The target is the NADP-dependent 3-hydroxy acid dehydrogenase YdfG from Actinopolymorpha cephalotaxi.

Target sequence: MERVSSEIGAPRVLVNAAATDAPGPAEDLAVEDWERVVRVNLTAPFLLAKLAFPYMRQAGGGTIVNVASVAGRRGWPNATAYCATKFGLTGLTQALAAEGAPHGIRVMSMYPGSMATHWGSFEPSDRMRREPRPAEESLPAREVADYIAWLVTAPDHLVVTEAVVAPIRERGWP

Starting minibinder sequence: MRVRLTPAKDPHGNEFILAVPLLDDDEISPESLVAVEYAGVEVEAVLNAPVFEVTEDGPRRVR

Predicted structure:
Amino acid sequence: MERVSSEIGAPRVLVNAAATDAPGPAEDLAVEDWERVVRVNLTAPFLLAKLAFPYMRQAGGGTIVNVASVAGRRGWPNATAYCATKFGLTGLTQALAAEGAPHGIRVMSMYPGSMATHWGSFEPSDRMRREPRPAEESLPAREVADYIAWLVTAPDHLVVTEAVVAPIRERGWP
Amino acid sequence: MRVRLTPAKDPHGNEFILAVPLLDDDEISPESLVAVEYAGVEVEAVLNAPVFEVTEDGPRRVR
Repeated sequence: MERVSSEIGAPRVLVNAAATDAPGPAEDLAVEDWERVVRVNLTAPFLLAKLAFPYMRQAGGGTIVNVASVAGRRGWPNATAYCATKFGLTGLTQALAAEGAPHGIRVMSMYPGSMATHWGSFEPSDRMRREPRPAEESLPAREVADYIAWLVTAPDHLVVTEAVVAPIRERGWP
Repeated sequence: MRVRLTPAKDPHGNEFILAVPLLDDDEISPESLVAVEYAGVEVEAVLNAPVFEVTEDGPRRVR
């Protein structure tokens, strides 16, 4: 019996937003940090999807959204573990989508570009030392979330398999 | 591998699982923030959600 199902319900929608990193030159990256980033960003989405699949199949369908990054489409310096896991998440998503399609399970990749990383941390004590970037350079997380809501409400026969969602002034994109 | 798991409902009322990696209380990744906004839950509530160890047999509550 699935512990997730018995403790917190049987999900029809799974949003995998696992993300951590270990920034810095590859030669300075500790193996332990590499392994941690892999476990969080790639292994956890796999395990959660694996556990959700039987329930989604039994329910006659489901939706999995894997939140990757533009770093899953292009590599950047000082982000080796992060990029590797976001590229890997793309492959995982494609494999799960192929397995899920016969059962009405949609599995899709979202590739956000720059987003406002301190949206929920604009506390009065820190506000003077922070400068929010304009939406043209850094998307509010709410706008990306609104797009996920649209994807989930799309007709069952319509699948958006991959979506790059970036501010219009995203550096180095396209 | 530790995550905060929060049950939530999508806009259609379907149950789903919000999985957020264990981070400091005042830090949340952009990808996690997207999922929090989609879930319509407060960031502070997610940061206080129960912590689970993700295992091959499923998540196991550890806090």

The structures and the effects on binding described here all come from computation rather than experiment.

The first trial makes R60E in the binder's fourth strand, where the arginine only grazes target R3. The mutation is predicted to impair binding, and the parent stays. The variant has no reliable pose, and so faint an original contact does little to explain the loss.

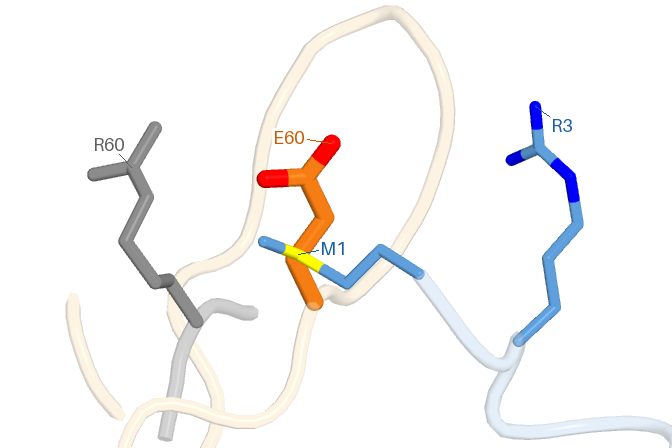
R60E with target M1 and R3; in the close-ups, old side chains are gray, new ones orange and target residues blue. Each close-up shows one of several predicted models, with close polar atoms joined by dashes; the text goes by what most predictions agree on, which may be fewer bonds.

Next, R61D replaces the neighboring arginine, which also brushes target R3. This too is predicted to diminish binding, and the model cannot place the variant with confidence. Both mutations reverse a charge, so this strand may tolerate acidic residues poorly.

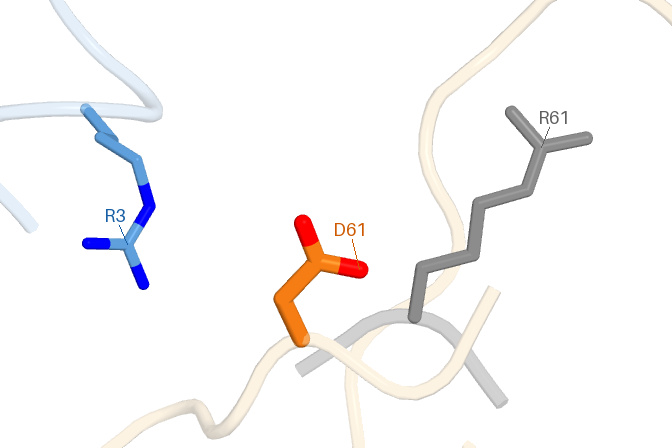
R61D with target R3.

A45E alters an alanine in the binder's second helix that has no steady contact with the target. It is predicted to boost binding greatly, and the variant becomes the parent. The glutamate makes no steady contact either, but the pose shifts. Binder L5, D10 and N14 gain contacts with target V4, A149 and T153, respectively, while binder H12, I17 and S29 each lose one. The benefit seems indirect, and the contacts do not reveal its cause.

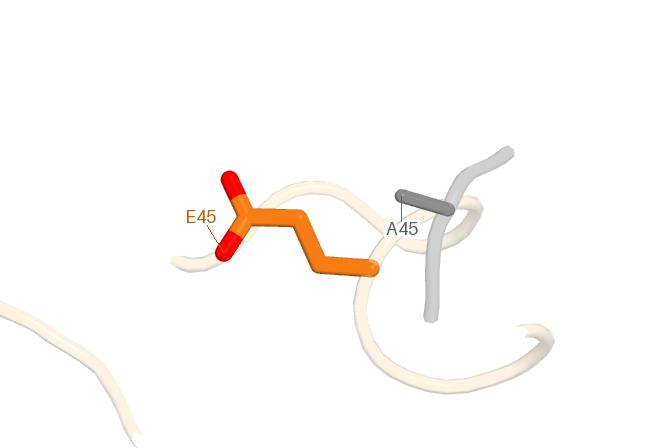
A45E, with no target residue near enough to draw.

In F16D + S29N + L33F, the binder's F16 starts out against target V13 and V15, its S29 hydrogen-bonds to the backbone of target A19 and touches T20, and its L33 rests on target W119. The combination is predicted to impair binding severely, leaving no trustworthy pose. Placing a charge against two valines is plausibly costly, although the three effects cannot be separated.

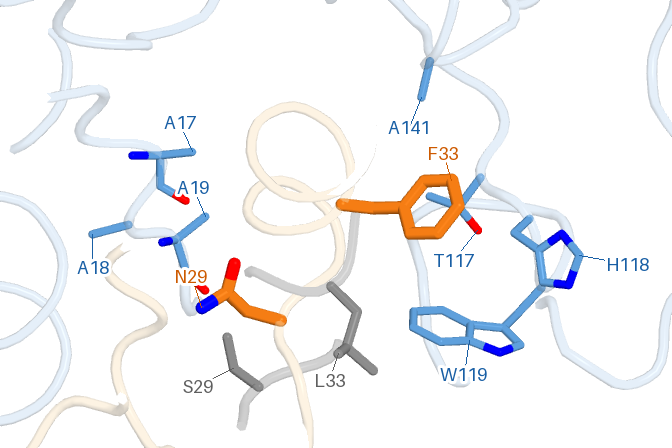
S29N + L33F with target residues including A19 and W119.

The next trial is N14Q + V34T + Y38A. Binder N14, in the second strand, touches target T153. In the binder's first helix, V34 skims target T117, W119 and G120, while Y38 lies against target V67, P112, M115 and V144. Together the mutations are predicted to improve binding, and all three carry forward. Q14 now reaches target V152 as well, and T34 hydrogen-bonds to target T117. A38 gives up target V67 and P112 but keeps M115, V144 and a backbone hydrogen bond with A145. Longer reach, a new hydroxyl and reduced bulk could each contribute.

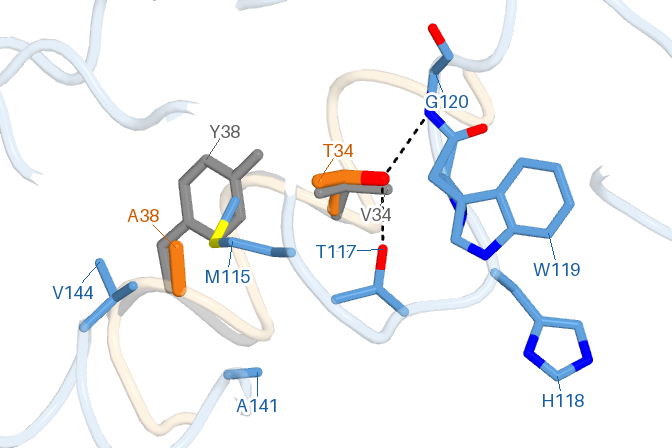
V34T + Y38A with target residues including M115, T117 and V144.

D10P changes a first-strand aspartate that leans on target A149. Predicted binding is essentially unchanged, so the parent is retained. Proline touches the same alanine, suggesting that this contact needs no charge. Elsewhere, binder Q14 gains a backbone hydrogen bond to target T153, while binder T34 loses its bond to target T117.

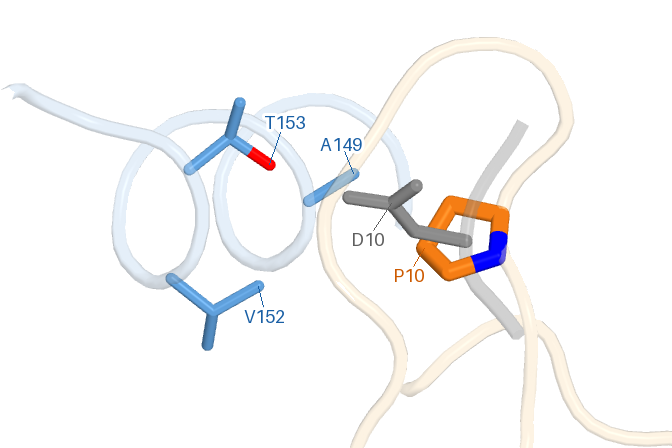
D10P with target A149, V152 and T153.

G40S adds a side chain in the loop after the binder's first helix, where glycine makes only glancing contact with target A145. The change is predicted to diminish binding sharply. Serine is just as marginal a partner for A145, so the contacts offer no explanation. The loop may need a backbone conformation that glycine adopts more easily than other residues.

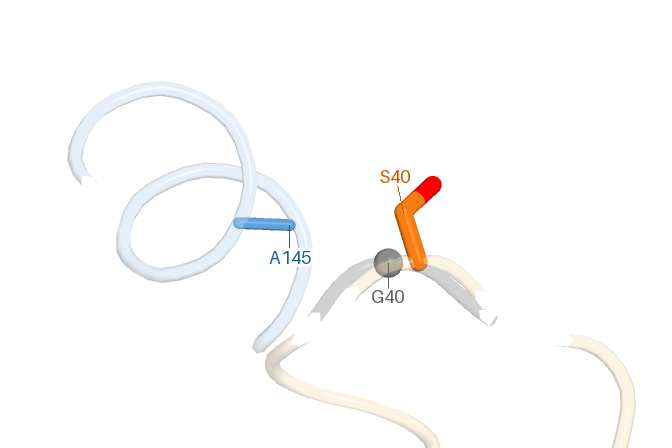
G40S with target A145.

L5Y + S29Y + A39L enlarges three binder residues: L5, which meets target I8; S29, beside target A19 and T20; and A39, which lightly touches target V15, A145 and I148. The set is predicted to impair binding heavily, and no dependable pose emerges. Crowding at any of these sites, or loss of the serine's hydrogen bond, could be responsible.

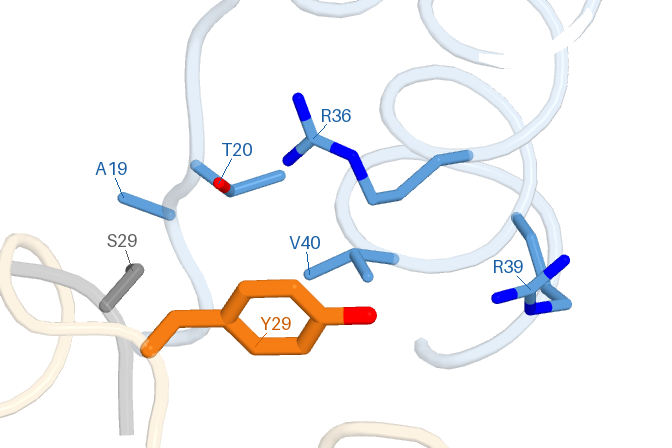
S29Y with target A19, T20, R36, R39 and V40.

G40Y returns to the loop glycine near target A145. Tyrosine is also predicted to diminish binding greatly, and the variant's placement is uncertain. Since a small and a large side chain both fare badly, the likelier requirement is glycine itself, for its flexibility or its lack of bulk.

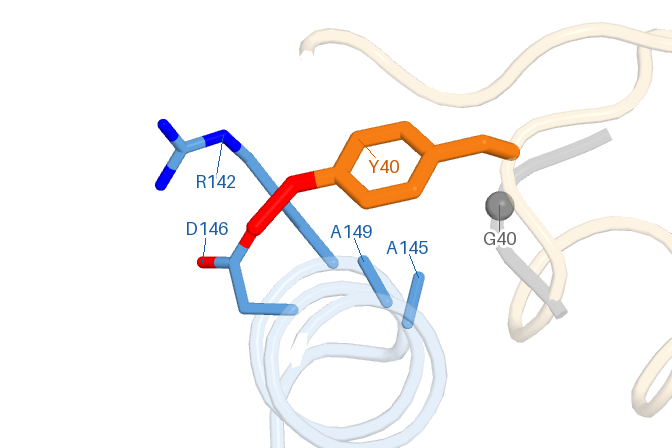
G40Y with target R142, A145, D146 and A149.

M1N + L18F + A39W changes binder M1, which lies on target T43 and A44, binder L18, which contacts target V15 and A17, and binder A39, at the edge of target V15, A145 and I148. The three together are predicted to impair binding markedly, with no convincing pose. The two aromatic rings may overfill the space around target V15, but neither is tested alone.

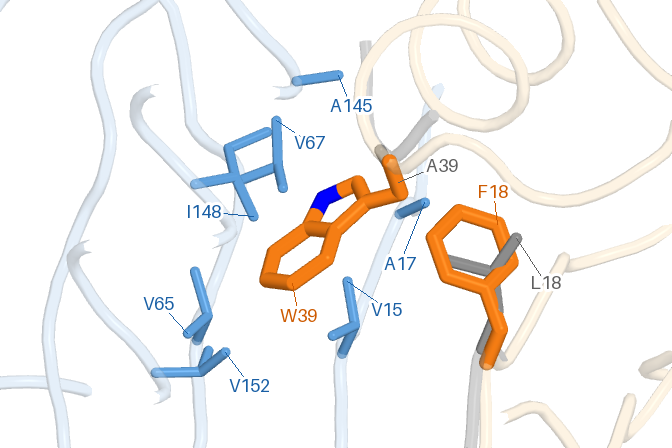
L18F + A39W with target residues including V15, A17, A145 and I148.

S29V acts alone on the loop serine that bonds to the backbone of target A19 and touches T20. It is predicted to diminish binding substantially. Valine keeps the T20 contact but has no hydroxyl for the hydrogen bond, and binder S32 also loses its bonds to the backbone of target A17 and A19. The serine probably anchors a small polar network, consistent with the poor results of the combinations containing asparagine or tyrosine here.

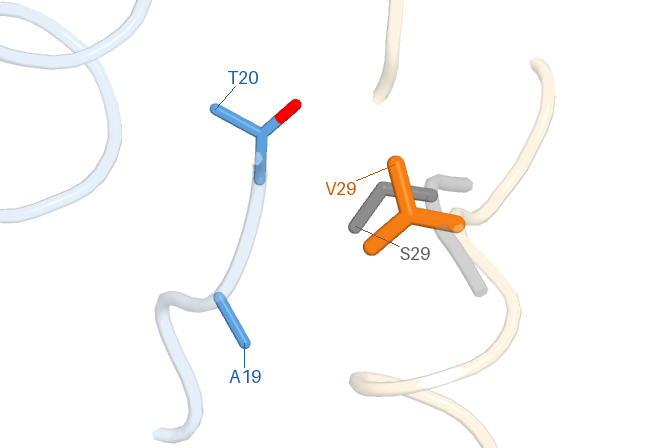
S29V with target A19 and T20.

T34V + A35P + A38Y reworks the binder's first helix, where T34 hydrogen-bonds to target T117, A35 touches target A17, and A38 sits against target M115 and V144. This is predicted to impair binding drastically, and the model settles on no clear pose. Valine and tyrosine were both present in earlier parents, which casts suspicion on the helix-disrupting proline without isolating it.

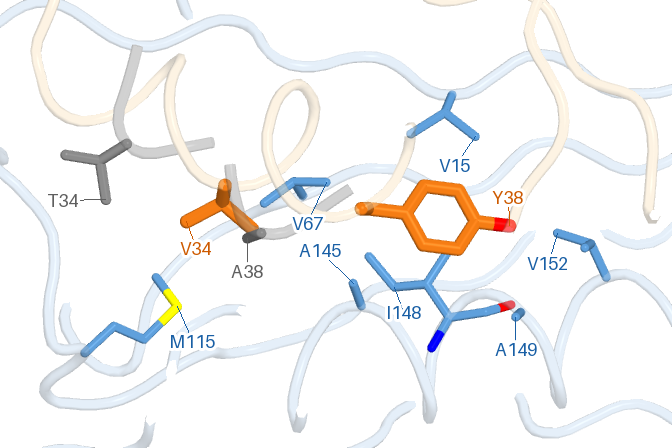
T34V + A38Y, with the variant laid onto the parent's pose, beside target residues including V15, V67, M115 and I148.

E37D shortens a glutamate in the same helix that contacts target T117 and A141. The mutation is predicted to diminish binding, so glutamate stays. Aspartate hydrogen-bonds to both the side chain and the backbone of target H118, but it leaves A141, and binder T34 loses its bond to target T117. The new bonds apparently fail to repay those losses.

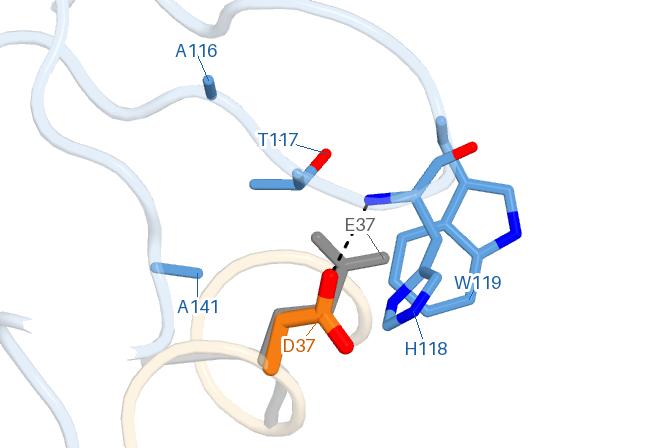
E37D with target residues including T117, H118 and A141.

A35N replaces the helix alanine resting on target A17. It is predicted to boost binding and is adopted into the parent. Asparagine keeps that contact, adds a hydrogen bond to the A17 backbone and reaches target V67. Its amide seems to have the length and polarity to satisfy a backbone group that alanine's methyl cannot.

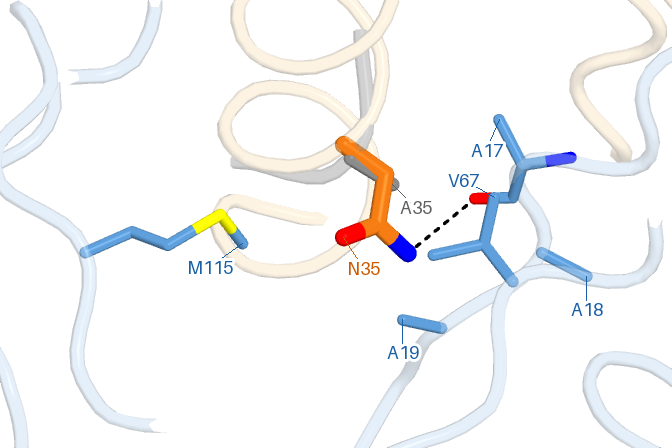
A35N with target residues including A17 and V67.

F16Y + N35S + R60Y alters that asparagine, with its hold on target A17 and V67, along with binder F16, on target V13 and V15, and binder R60, which now has no stable target contact. The combination is predicted to impair binding strongly. Y16 keeps both valines and Y60 touches target R3, but S35 loses the hydrogen bond and the V67 contact. That may undo the previous gain, though either tyrosine could share the blame.

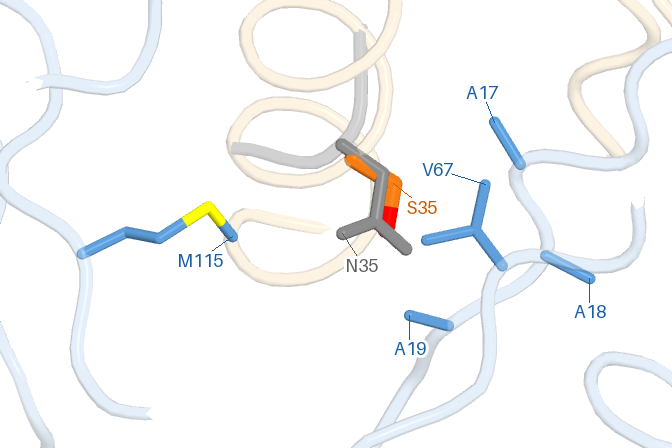
N35S with target residues including A17 and V67.

S32L changes a first-helix serine that bonds to the backbone of target A19 through both its side chain and its own backbone. Leucine is predicted to diminish binding by a wide margin. It only grazes target A17 and A19, both bonds disappear, and binder S29 and E31 lose touch with target T20. A small polar residue probably lets the helix approach this loop closely.

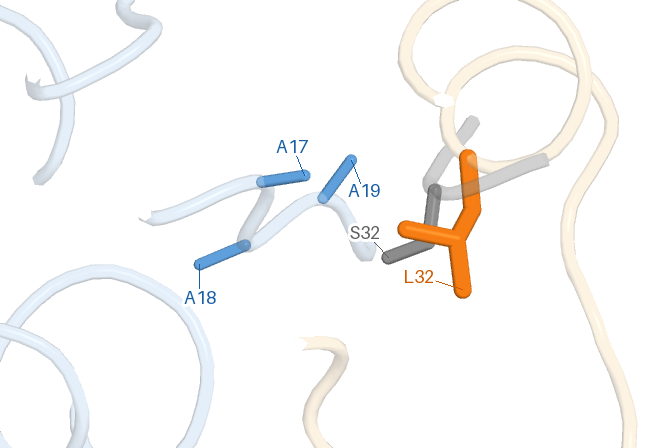
S32L with target A17, A18 and A19.

P11K replaces a loop proline that scarcely reaches target A149. Predicted binding stays about level, and the parent is kept. Lysine forms a salt bridge with target D146, but such a pair at the rim may gain little over its interactions with water.

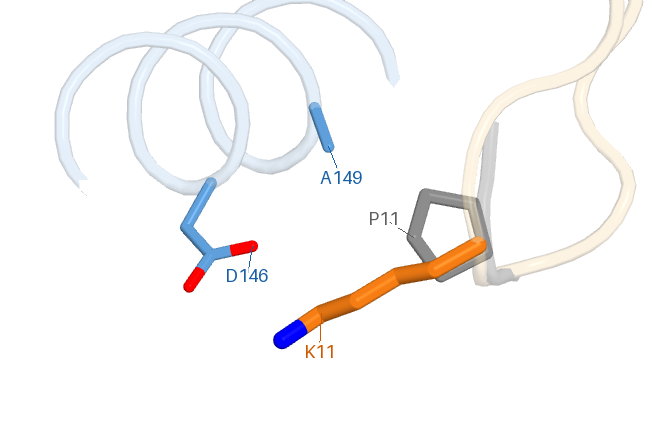
P11K with target D146 and A149.

The best design carries N14Q + V34T + A35N + Y38A + A45E. It has a confidently modelled interface and is predicted to bind far better than the starting design.

Final sequence: MRVRLTPAKDPHGQEFILAVPLLDDDEISPESLTNVEAAGVEVEEVLNAPVFEVTEDGPRRVR

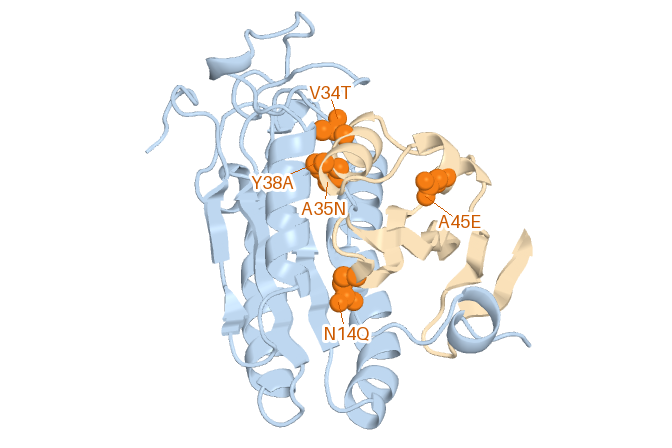
The final complex, with the target pale blue, the binder pale orange and side chains that differ from the start as orange spheres.

The predictions favor a binder whose second strand pairs with the target's backbone, through binder I17 and A19 bonding to target V13, V15 and A17. Nonpolar side chains accompany this pairing: binder F16 and L18 cover target V13, V15 and A17, while binder L5, P7 and I17 gather around target I8. Binder R61 adds a salt bridge with target E7.

Along the target's A17 to T20 loop, the preference is for compact hydrogen-bonding side chains: serine at binder positions 29 and 32, and asparagine at 35. Binder E37 is favored over aspartate beside target T117 and A141. Binder Q14, T34 and A38 are supported as a group, and binder E45 helps without steady contact of its own.

The predictions argue against replacing binder G40, putting hydrophobic residues in place of the two serines, or making binder positions 60 and 61 acidic. Bulk at binder position 39 and proline within the first helix are also suspect, though tested only in combinations. An added hydrogen bond or salt bridge is not enough by itself to improve predicted binding, particularly when an existing contact is given up for it.